Side-chain replacements in a minibinder against a Mycolicibacterium GIY-YIG nuclease family protein

The binder covers two adjoining parts of its target, a GIY-YIG nuclease family protein from Mycolicibacterium. One is a stretch of strands in which small hydroxyl-bearing side chains lie beside leucine and isoleucine, and the other is a largely nonpolar helical surface. The binder, 78 residues long, meets them with two helices and an acidic tail. All structures and outcomes described here are computed predictions, and none has been checked by experiment.

Target sequence: MKWEQFTTLEAAAKFAPTSPGVYAIGTVSRLHGLPISTSWAYIGMAKNLRQRIAQHLPNSEFNKMLRAWIHANHAVVEIWTKKLTSADEADALETLMIGELNPIFNTMKRTNLGKKDDNEQS

Starting binder sequence: QSKREQIIRLSKSFRRSQRRIDERFESALNAGKDPSGVIASARKLHTDFQKELHKLMLEAYDDDDFDDDDEDFDDDDQ

Predicted structure:
Amino acid sequence: MKWEQFTTLEAAAKFAPTSPGVYAIGTVSRLHGLPISTSWAYIGMAKNLRQRIAQHLPNSEFNKMLRAWIHANHAVVEIWTKKLTSADEADALETLMIGELNPIFNTMKRTNLGKKDDNEQS
Amino acid sequence: QSKREQIIRLSKSFRRSQRRIDERFESALNAGKDPSGVIASARKLHTDFQKELHKLMLEAYDDDDFDDDDEDFDDDDQ
């Protein structure tokens, strides 16, 4: 079960697995295809990776910080997915990867990160 | 100069610098020279861009500067 790479959010939204899993959005600087530097911006998990990643498309993404970041990094953004067998596995791996990589949008104030936040303020 | 305009300019400058580094890398290889200085410059360019972008985005978050225009990120794609 290797991480699978996509070079556009649109490709990930179309072709990522519909399974549970973890995804990472970041930038990868490459020299003639070789990755030489990485910066991870956001790590998420889902019961359906494809559906969740599609929510990050510019017309669907409600987190305006993440949306602007993706647009600014269009030339170097990459999306990596890891298919897993259950949401519980995905949640555990997400927690581990956030702790190890400290992605900027997982460690900023998280009021608008695009997950189901508070489902409203009632 | 809004934070959104600063971010757009930073992104364009980064892409230009990436192209120049790609050319320097190819030139070093064609001349049989050690490319390690070019590789170090490429890493620094990327990390500096991400640091500066992060700073601008934190400032823009405090200013609510992202709501006004969807096409500011258009990069000659029109």

Each trial is made from, and compared with, the best design so far, called the parent. Target residues are always labelled as such, and all others belong to the binder.

Trial 1 combines A42G and L53F in helix 2, where A42 rests against target L31 and L53 against target W69 and A72. Predicted affinity decreases sharply, and the variant cannot be placed reliably on the target. Glycine may loosen the helix and phenylalanine may fit poorly, but their effects are not separated.

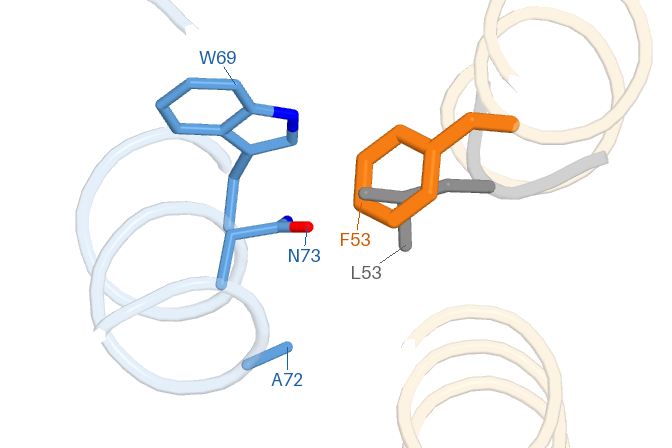
L53F beside target W69, A72 and N73, with the old side chain in gray, the new one in orange and target residues in blue. Here and below, any dashes link polar atoms that lie close in one sampled model; some don't hold up in repeat predictions, and the text doesn't count them.

Trial 2 pairs E26D in helix 1 with I39Y in helix 2. E26 contacts target H32, and I39 contacts target L31. The variant scores below the parent, and its binding arrangement is uncertain. The shorter reach of aspartate or the bulk of tyrosine could be responsible.

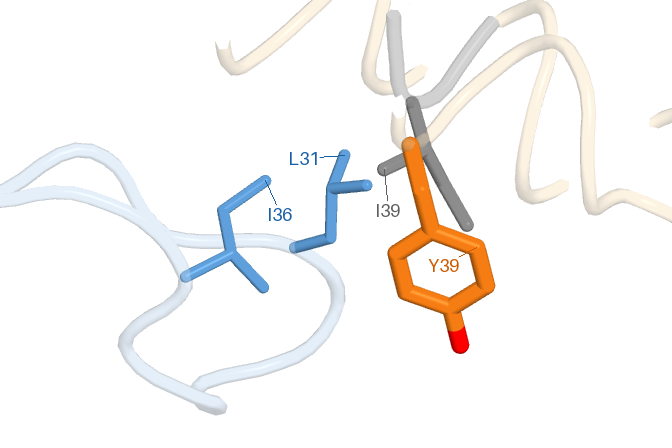
I39Y near target L31 and I36.

Trial 3 makes the single replacement L53H, at the leucine lying against target W69 and A72. Predicted binding is much weaker, with no well-defined complex. A flat, polar ring is probably a poor substitute for an aliphatic side chain on this nonpolar patch.

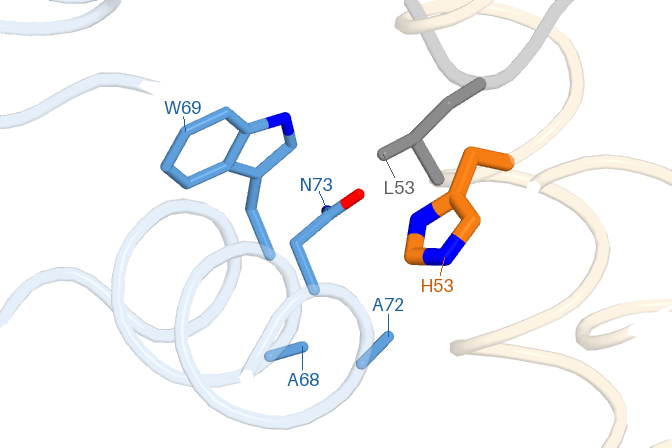
L53H with target A68, W69, A72 and N73.

Trial 4 introduces Q50M in helix 2. The glutamine hydrogen-bonds to target T27 and N73 and also touches target S39. The predicted effect is strongly negative, and no dependable placement emerges. Methionine is similar in size but has no amide, which suggests that the polar link between the target's strand and helix matters more than filling the space.

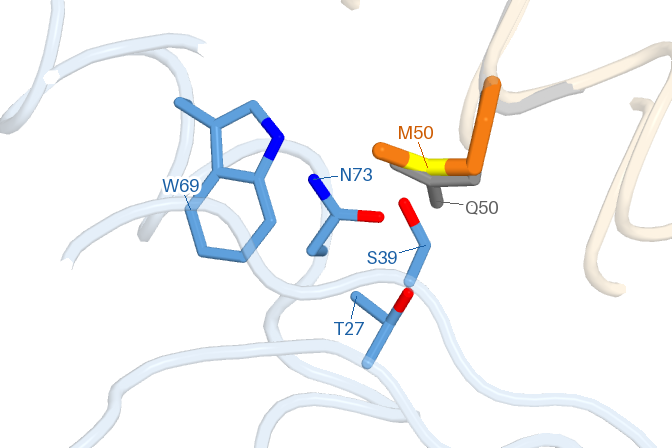
Q50M, with the two designs superimposed, among target T27, S39, W69 and N73.

Trial 5 combines L53F with D70E. L53 sits against target W69 and A72, while D70, in the tail, has no consistent partner. The variant scores far below the parent, and its contacts cannot be assigned. Since L53F is shared with trial 1 and D70E is conservative, the phenylalanine is the likelier cause, although it is not tested alone.

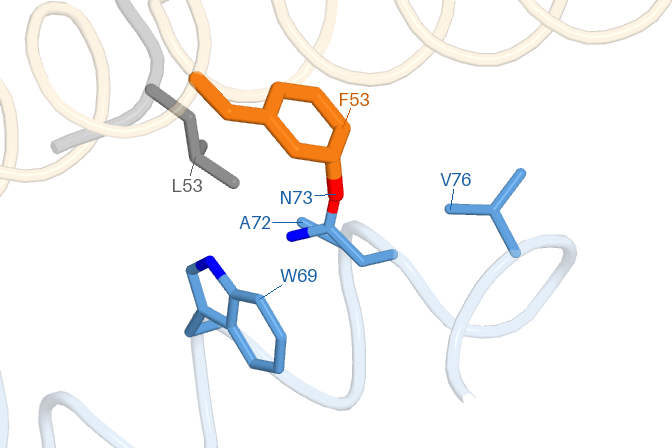
L53F with target W69, A72, N73 and V76.

Trial 6 makes R43M in helix 2 and F66Q in the tail. R43 lies against target I36 and hydrogen-bonds to its backbone, while F66 covers target K64, M65 and A68. Predicted affinity decreases greatly, leaving the binder's position unresolved. Losing either the hydrogen-bond donor or the aromatic packing could account for this.

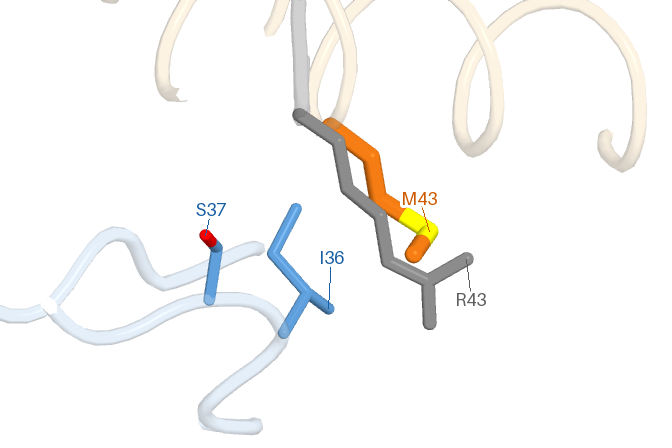
R43M beside target I36 and S37.

Trial 7 introduces D68F at a tail position that makes no lasting contact with the target. The modelled interface improves greatly, and this variant becomes the parent. F68 packs against target A68 and H71 and makes a backbone hydrogen bond to that histidine. Elsewhere, R15 reaches target H74, H46 adds packing against target T27, and Y61 gains a backbone hydrogen bond to target K64, while Q50 loses contact with target S39 and L53 with target W69. The phenyl ring probably anchors an otherwise loose, charged segment on the target helix.

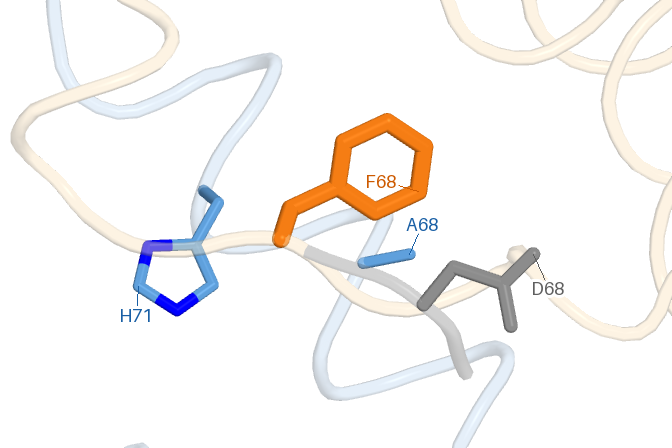
D68F, with the two designs superimposed, beside target A68 and H71.

Trial 8 combines S11V in helix 1 with L53Y. Both original residues touch target A72, and S11 also hydrogen-bonds to its backbone. Predicted binding is much weaker than for the new parent. Y53 contacts target W69 and A72, but V11 only grazes target A72. R15 gains a hydrogen bond to that backbone, yet F14 and R15 lose their packing along target H74, A75 and V76. The missing hydroxyl, the larger ring or both may shift this end of helix 1.

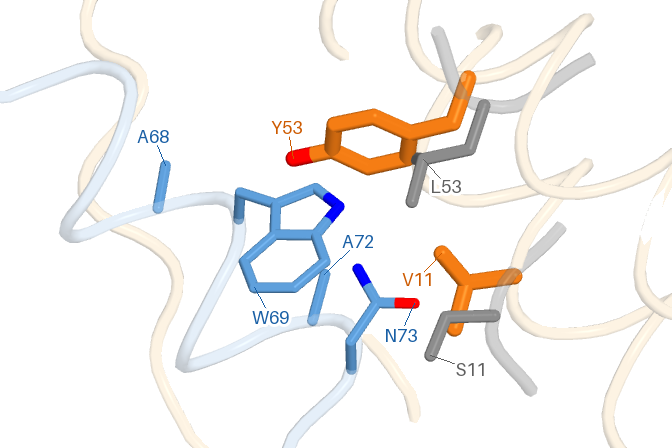
L53Y and S11V around target A68, W69, A72 and N73.

Trial 9 pairs R15S in helix 1 with Q50M. R15 lies along target H74 and A75, and Q50 bridges target T27 and N73. The predicted effect is strongly negative, with no reliable binding geometry. This agrees with Q50M alone in trial 4, so the cost of shortening R15 remains unknown.

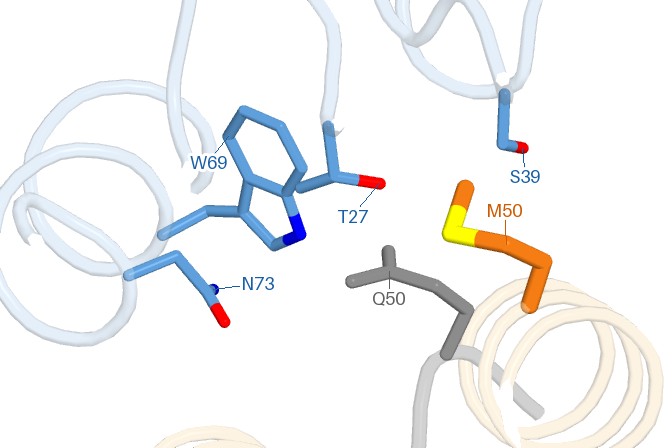
Q50M with target T27, S39, W69 and N73.

Trial 10 makes S11Q, replacing the serine that hydrogen-bonds to the backbone of target A72. The modelled interface deteriorates. Q11 still touches that alanine but does not form the bond, and R15 loses contact with target H74. As with valine in trial 8, the replacement fails to reproduce the serine's bond, suggesting that this close approach suits a short hydrogen-bond donor.

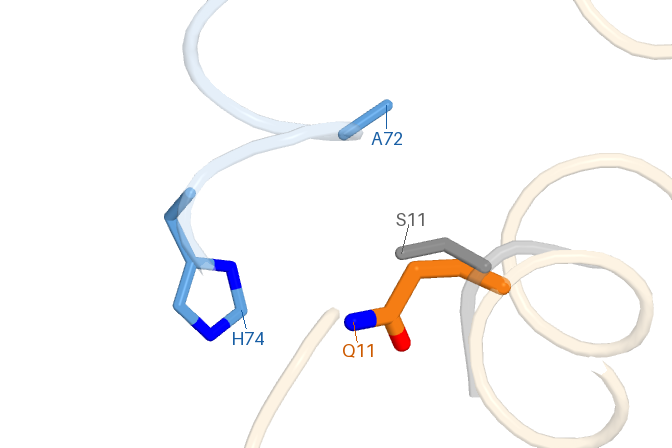
S11Q near target A72 and H74.

Trial 11 introduces D69A in the tail, where the aspartate only brushes target H71. Predicted affinity decreases. A69 makes equally marginal contact and Q50 regains target S39, but neighbouring D70 loses a hydrogen bond that it makes to target H71 in the parent. D69 may therefore act indirectly, by favouring a tail conformation that presents D70.

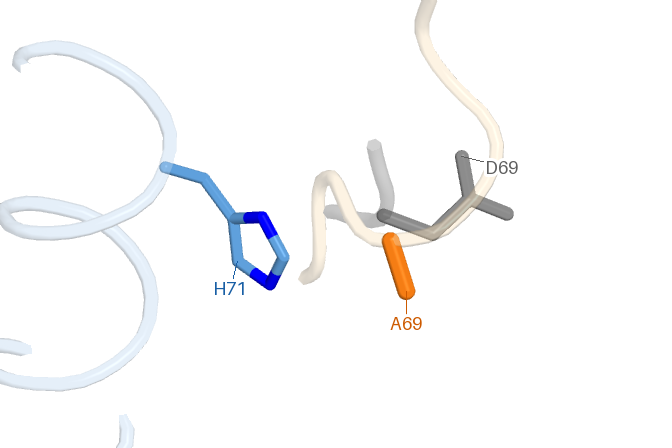
D69A beside target H71.

Trial 12 combines Q50R with D62G. Q50 hydrogen-bonds to target T27 and N73, whereas D62, just beyond helix 2, has only glancing contact with target K64. The variant scores far below the parent and has no convincing placement. Arginine may be too long for the glutamine's site and cannot accept hydrogen bonds as an amide does, though added flexibility from glycine could contribute.

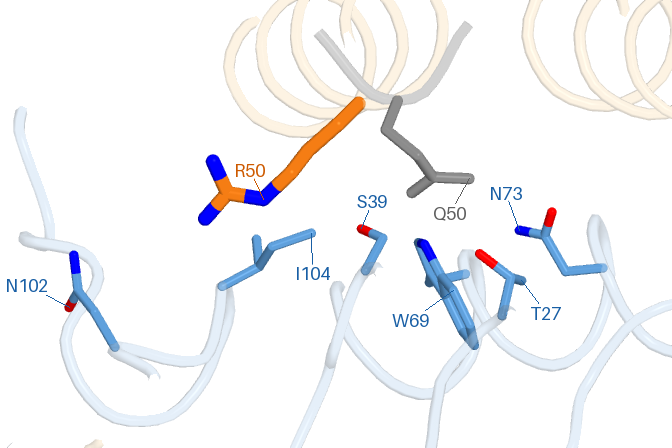
Q50R among target T27, S39, W69, N73, N102 and I104.

Trial 13 makes I39V, shortening a side chain that in this parent lies at the edge of contact with target L31 and I36. Predicted affinity is essentially unchanged, and the parent is kept. V39 packs against target L31 and Q50 touches target S39, while Y61 loses its bond to target K64 and F68 its packing against target H71. Either branched aliphatic residue seems acceptable here.

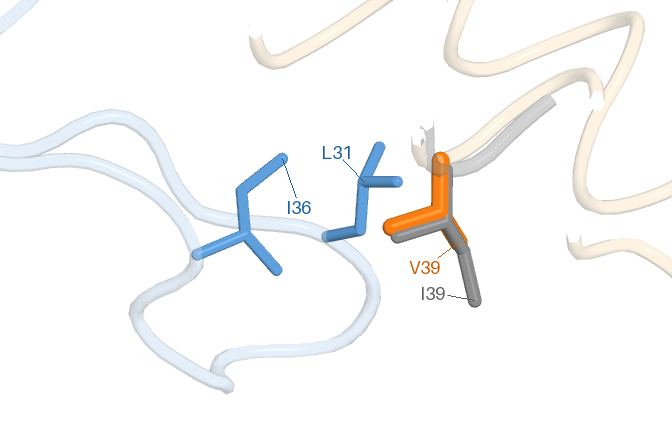
I39V with target L31 and I36.

Trial 14 introduces H46Y in helix 2. The histidine lies across target T27, S29, S37 and T38, hydrogen-bonding to target T27 and S37. The modelled interface deteriorates markedly. Y46 keeps the packing and bonds to target T27 and the backbones of target T27 and S39, and R15 gains a bond to target H74. However, the bond to target S37 disappears, as do the Q50 bond to target T27 and the contacts of Y61 and F66 with target K64. The longer side chain appears to make its new bonds at the expense of the surrounding network.

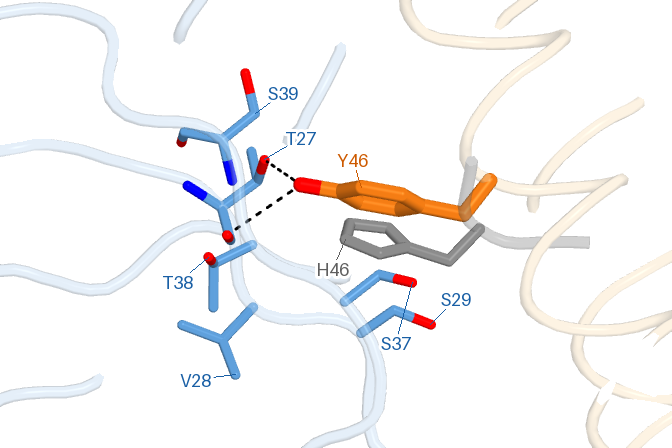
H46Y over target T27, S29, S37, T38 and S39.

Trial 15 makes H46G, removing the side chain that links target T27 and S37. Predicted binding is far weaker. G46 scarcely reaches target S29, Q50 exchanges its bond to target T27 for one to target W69, and R15 loses target H74. Both a larger and a smaller residue disturb Q50, suggesting that H46 and Q50 work as a unit around target T27.

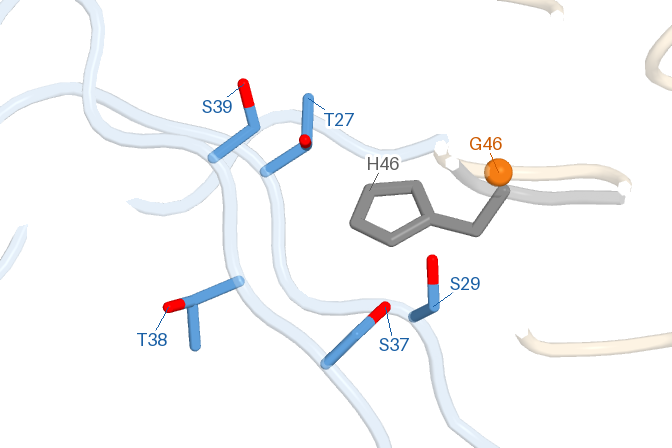
H46G with target T27, S29, S37, T38 and S39.

Trial 16 pairs A42F with F68Q. A42 lightly touches target S29 and I36, and F68 rests on target A68 and H71, with a backbone hydrogen bond to the latter. Predicted affinity decreases steeply, and the complex is poorly defined. Removing the ring introduced in trial 7 is a plausible cause, as is crowding of the target strands by F42.

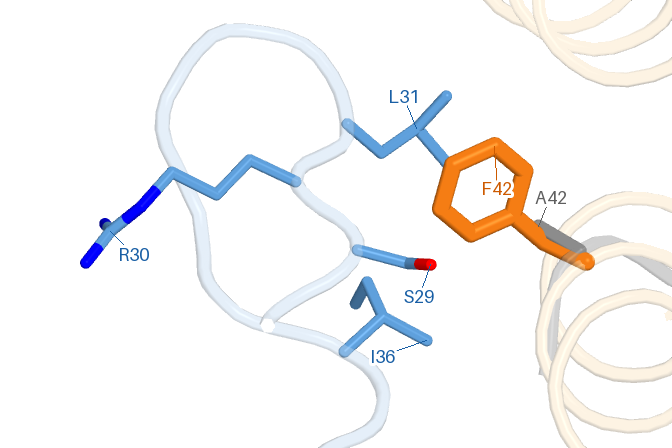
A42F near target S29, R30, L31 and I36.

Trial 17 combines I21L in helix 1 with R43Q. I21 makes faint contact with target L31, while R43 packs against target I36 and bonds to its backbone. The predicted effect is positive, and both replacements pass into the parent. L21 remains marginal, and Q43 preserves both of the arginine's interactions. The gains lie elsewhere: Q18 and D22 hydrogen-bond to the backbones of target R30 and H32, respectively, and I39 packs against target I36. The helices may settle more closely on this region, but neither replacement can be credited individually.

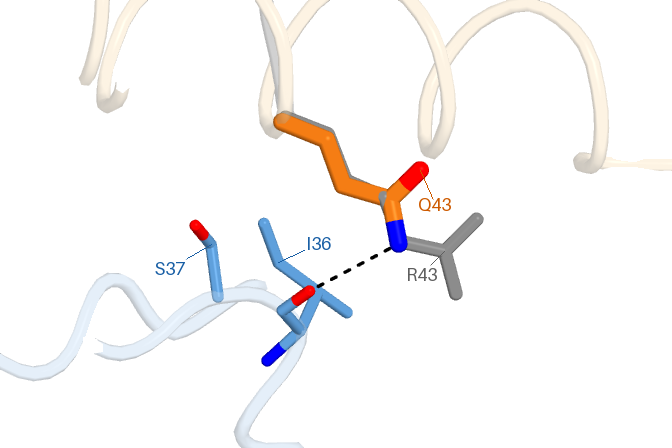
R43Q beside target I36 and S37.

Trial 18 makes Q18H in helix 1 and M57L in helix 2. Q18 hydrogen-bonds to target S29 and the backbone of target R30, and M57 spans target M65, A68 and W69. The variant scores about level with the parent and is not carried forward. H18 keeps both bonds, whereas L57 retains only target W69. Histidine seems able to stand in for the amide, but the contacts do not explain why the reduced packing has no evident cost.

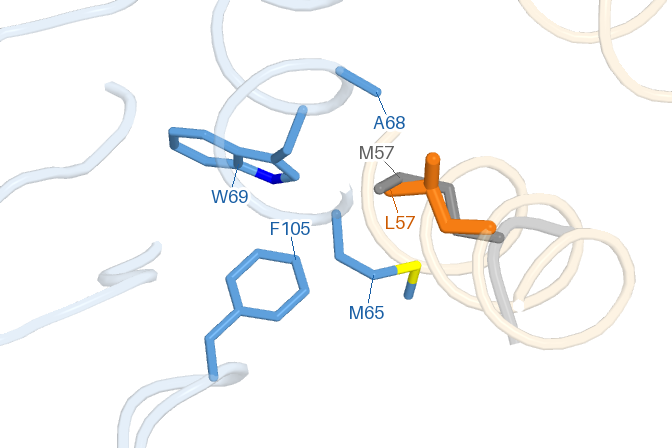
M57L among target M65, A68, W69 and F105.

Trial 19 combines F25I in helix 1 with H46T. F25 covers target L31 and H32, while H46 bonds to target T27 and S37 and also touches target S29, T38 and S39. Predicted binding is much weaker, and no trustworthy arrangement is found. Threonine is probably too short to replace the histidine, consistent with the need for a close fit at this position, although F25I may share responsibility.

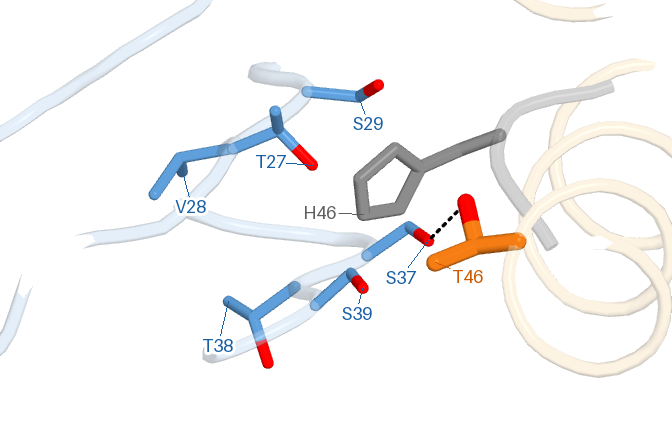
H46T over target T27, S29, S37, T38 and S39.

The best design overall comes from trial 17. It carries I21L, R43Q and D68F, scores far above the starting binder, and has a confidently predicted interface.

Final binder sequence: QSKREQIIRLSKSFRRSQRRLDERFESALNAGKDPSGVIASAQKLHTDFQKELHKLMLEAYDDDDFDFDDEDFDDDDQ

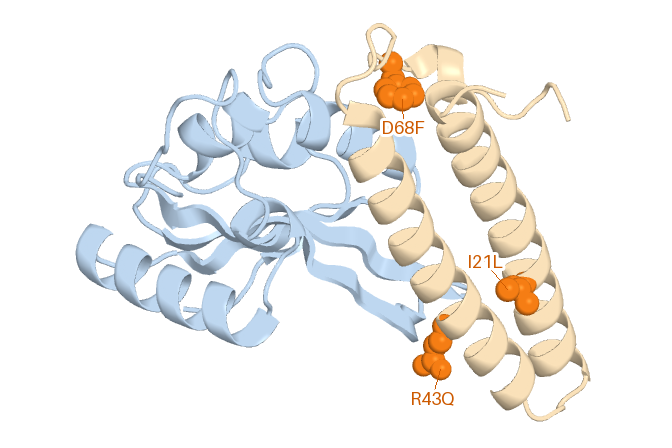
The whole final complex, with the target in pale blue, the binder in pale orange and the side chains that differ from the start as orange spheres.

Against this target, the predictions favour a closely fitted polar centre: histidine at binder position 46, bonding to target T27 and S37, and glutamine at 50, linking target T27 and N73. Around it, they favour hydrogen bonds to the target backbone from a small serine at 11 and polar residues at 18, 22 and 43. The target's helical surface is best matched by nonpolar side chains, with leucine at 53, methionine or possibly leucine at 57, and phenylalanines in the tail, most clearly at 68. F25 and a branched aliphatic residue at 39 cover the region around target L31 and I36, and keeping D69 appears to support the D70 bond to target H71. The predictions argue against resizing H46, removing the amide at 50, lengthening S11 or placing a ring at 53. With less certainty, because the replacements come in pairs, they also disfavour glycine or phenylalanine at 42, tyrosine at 39, and glutamine in place of F66 or F68.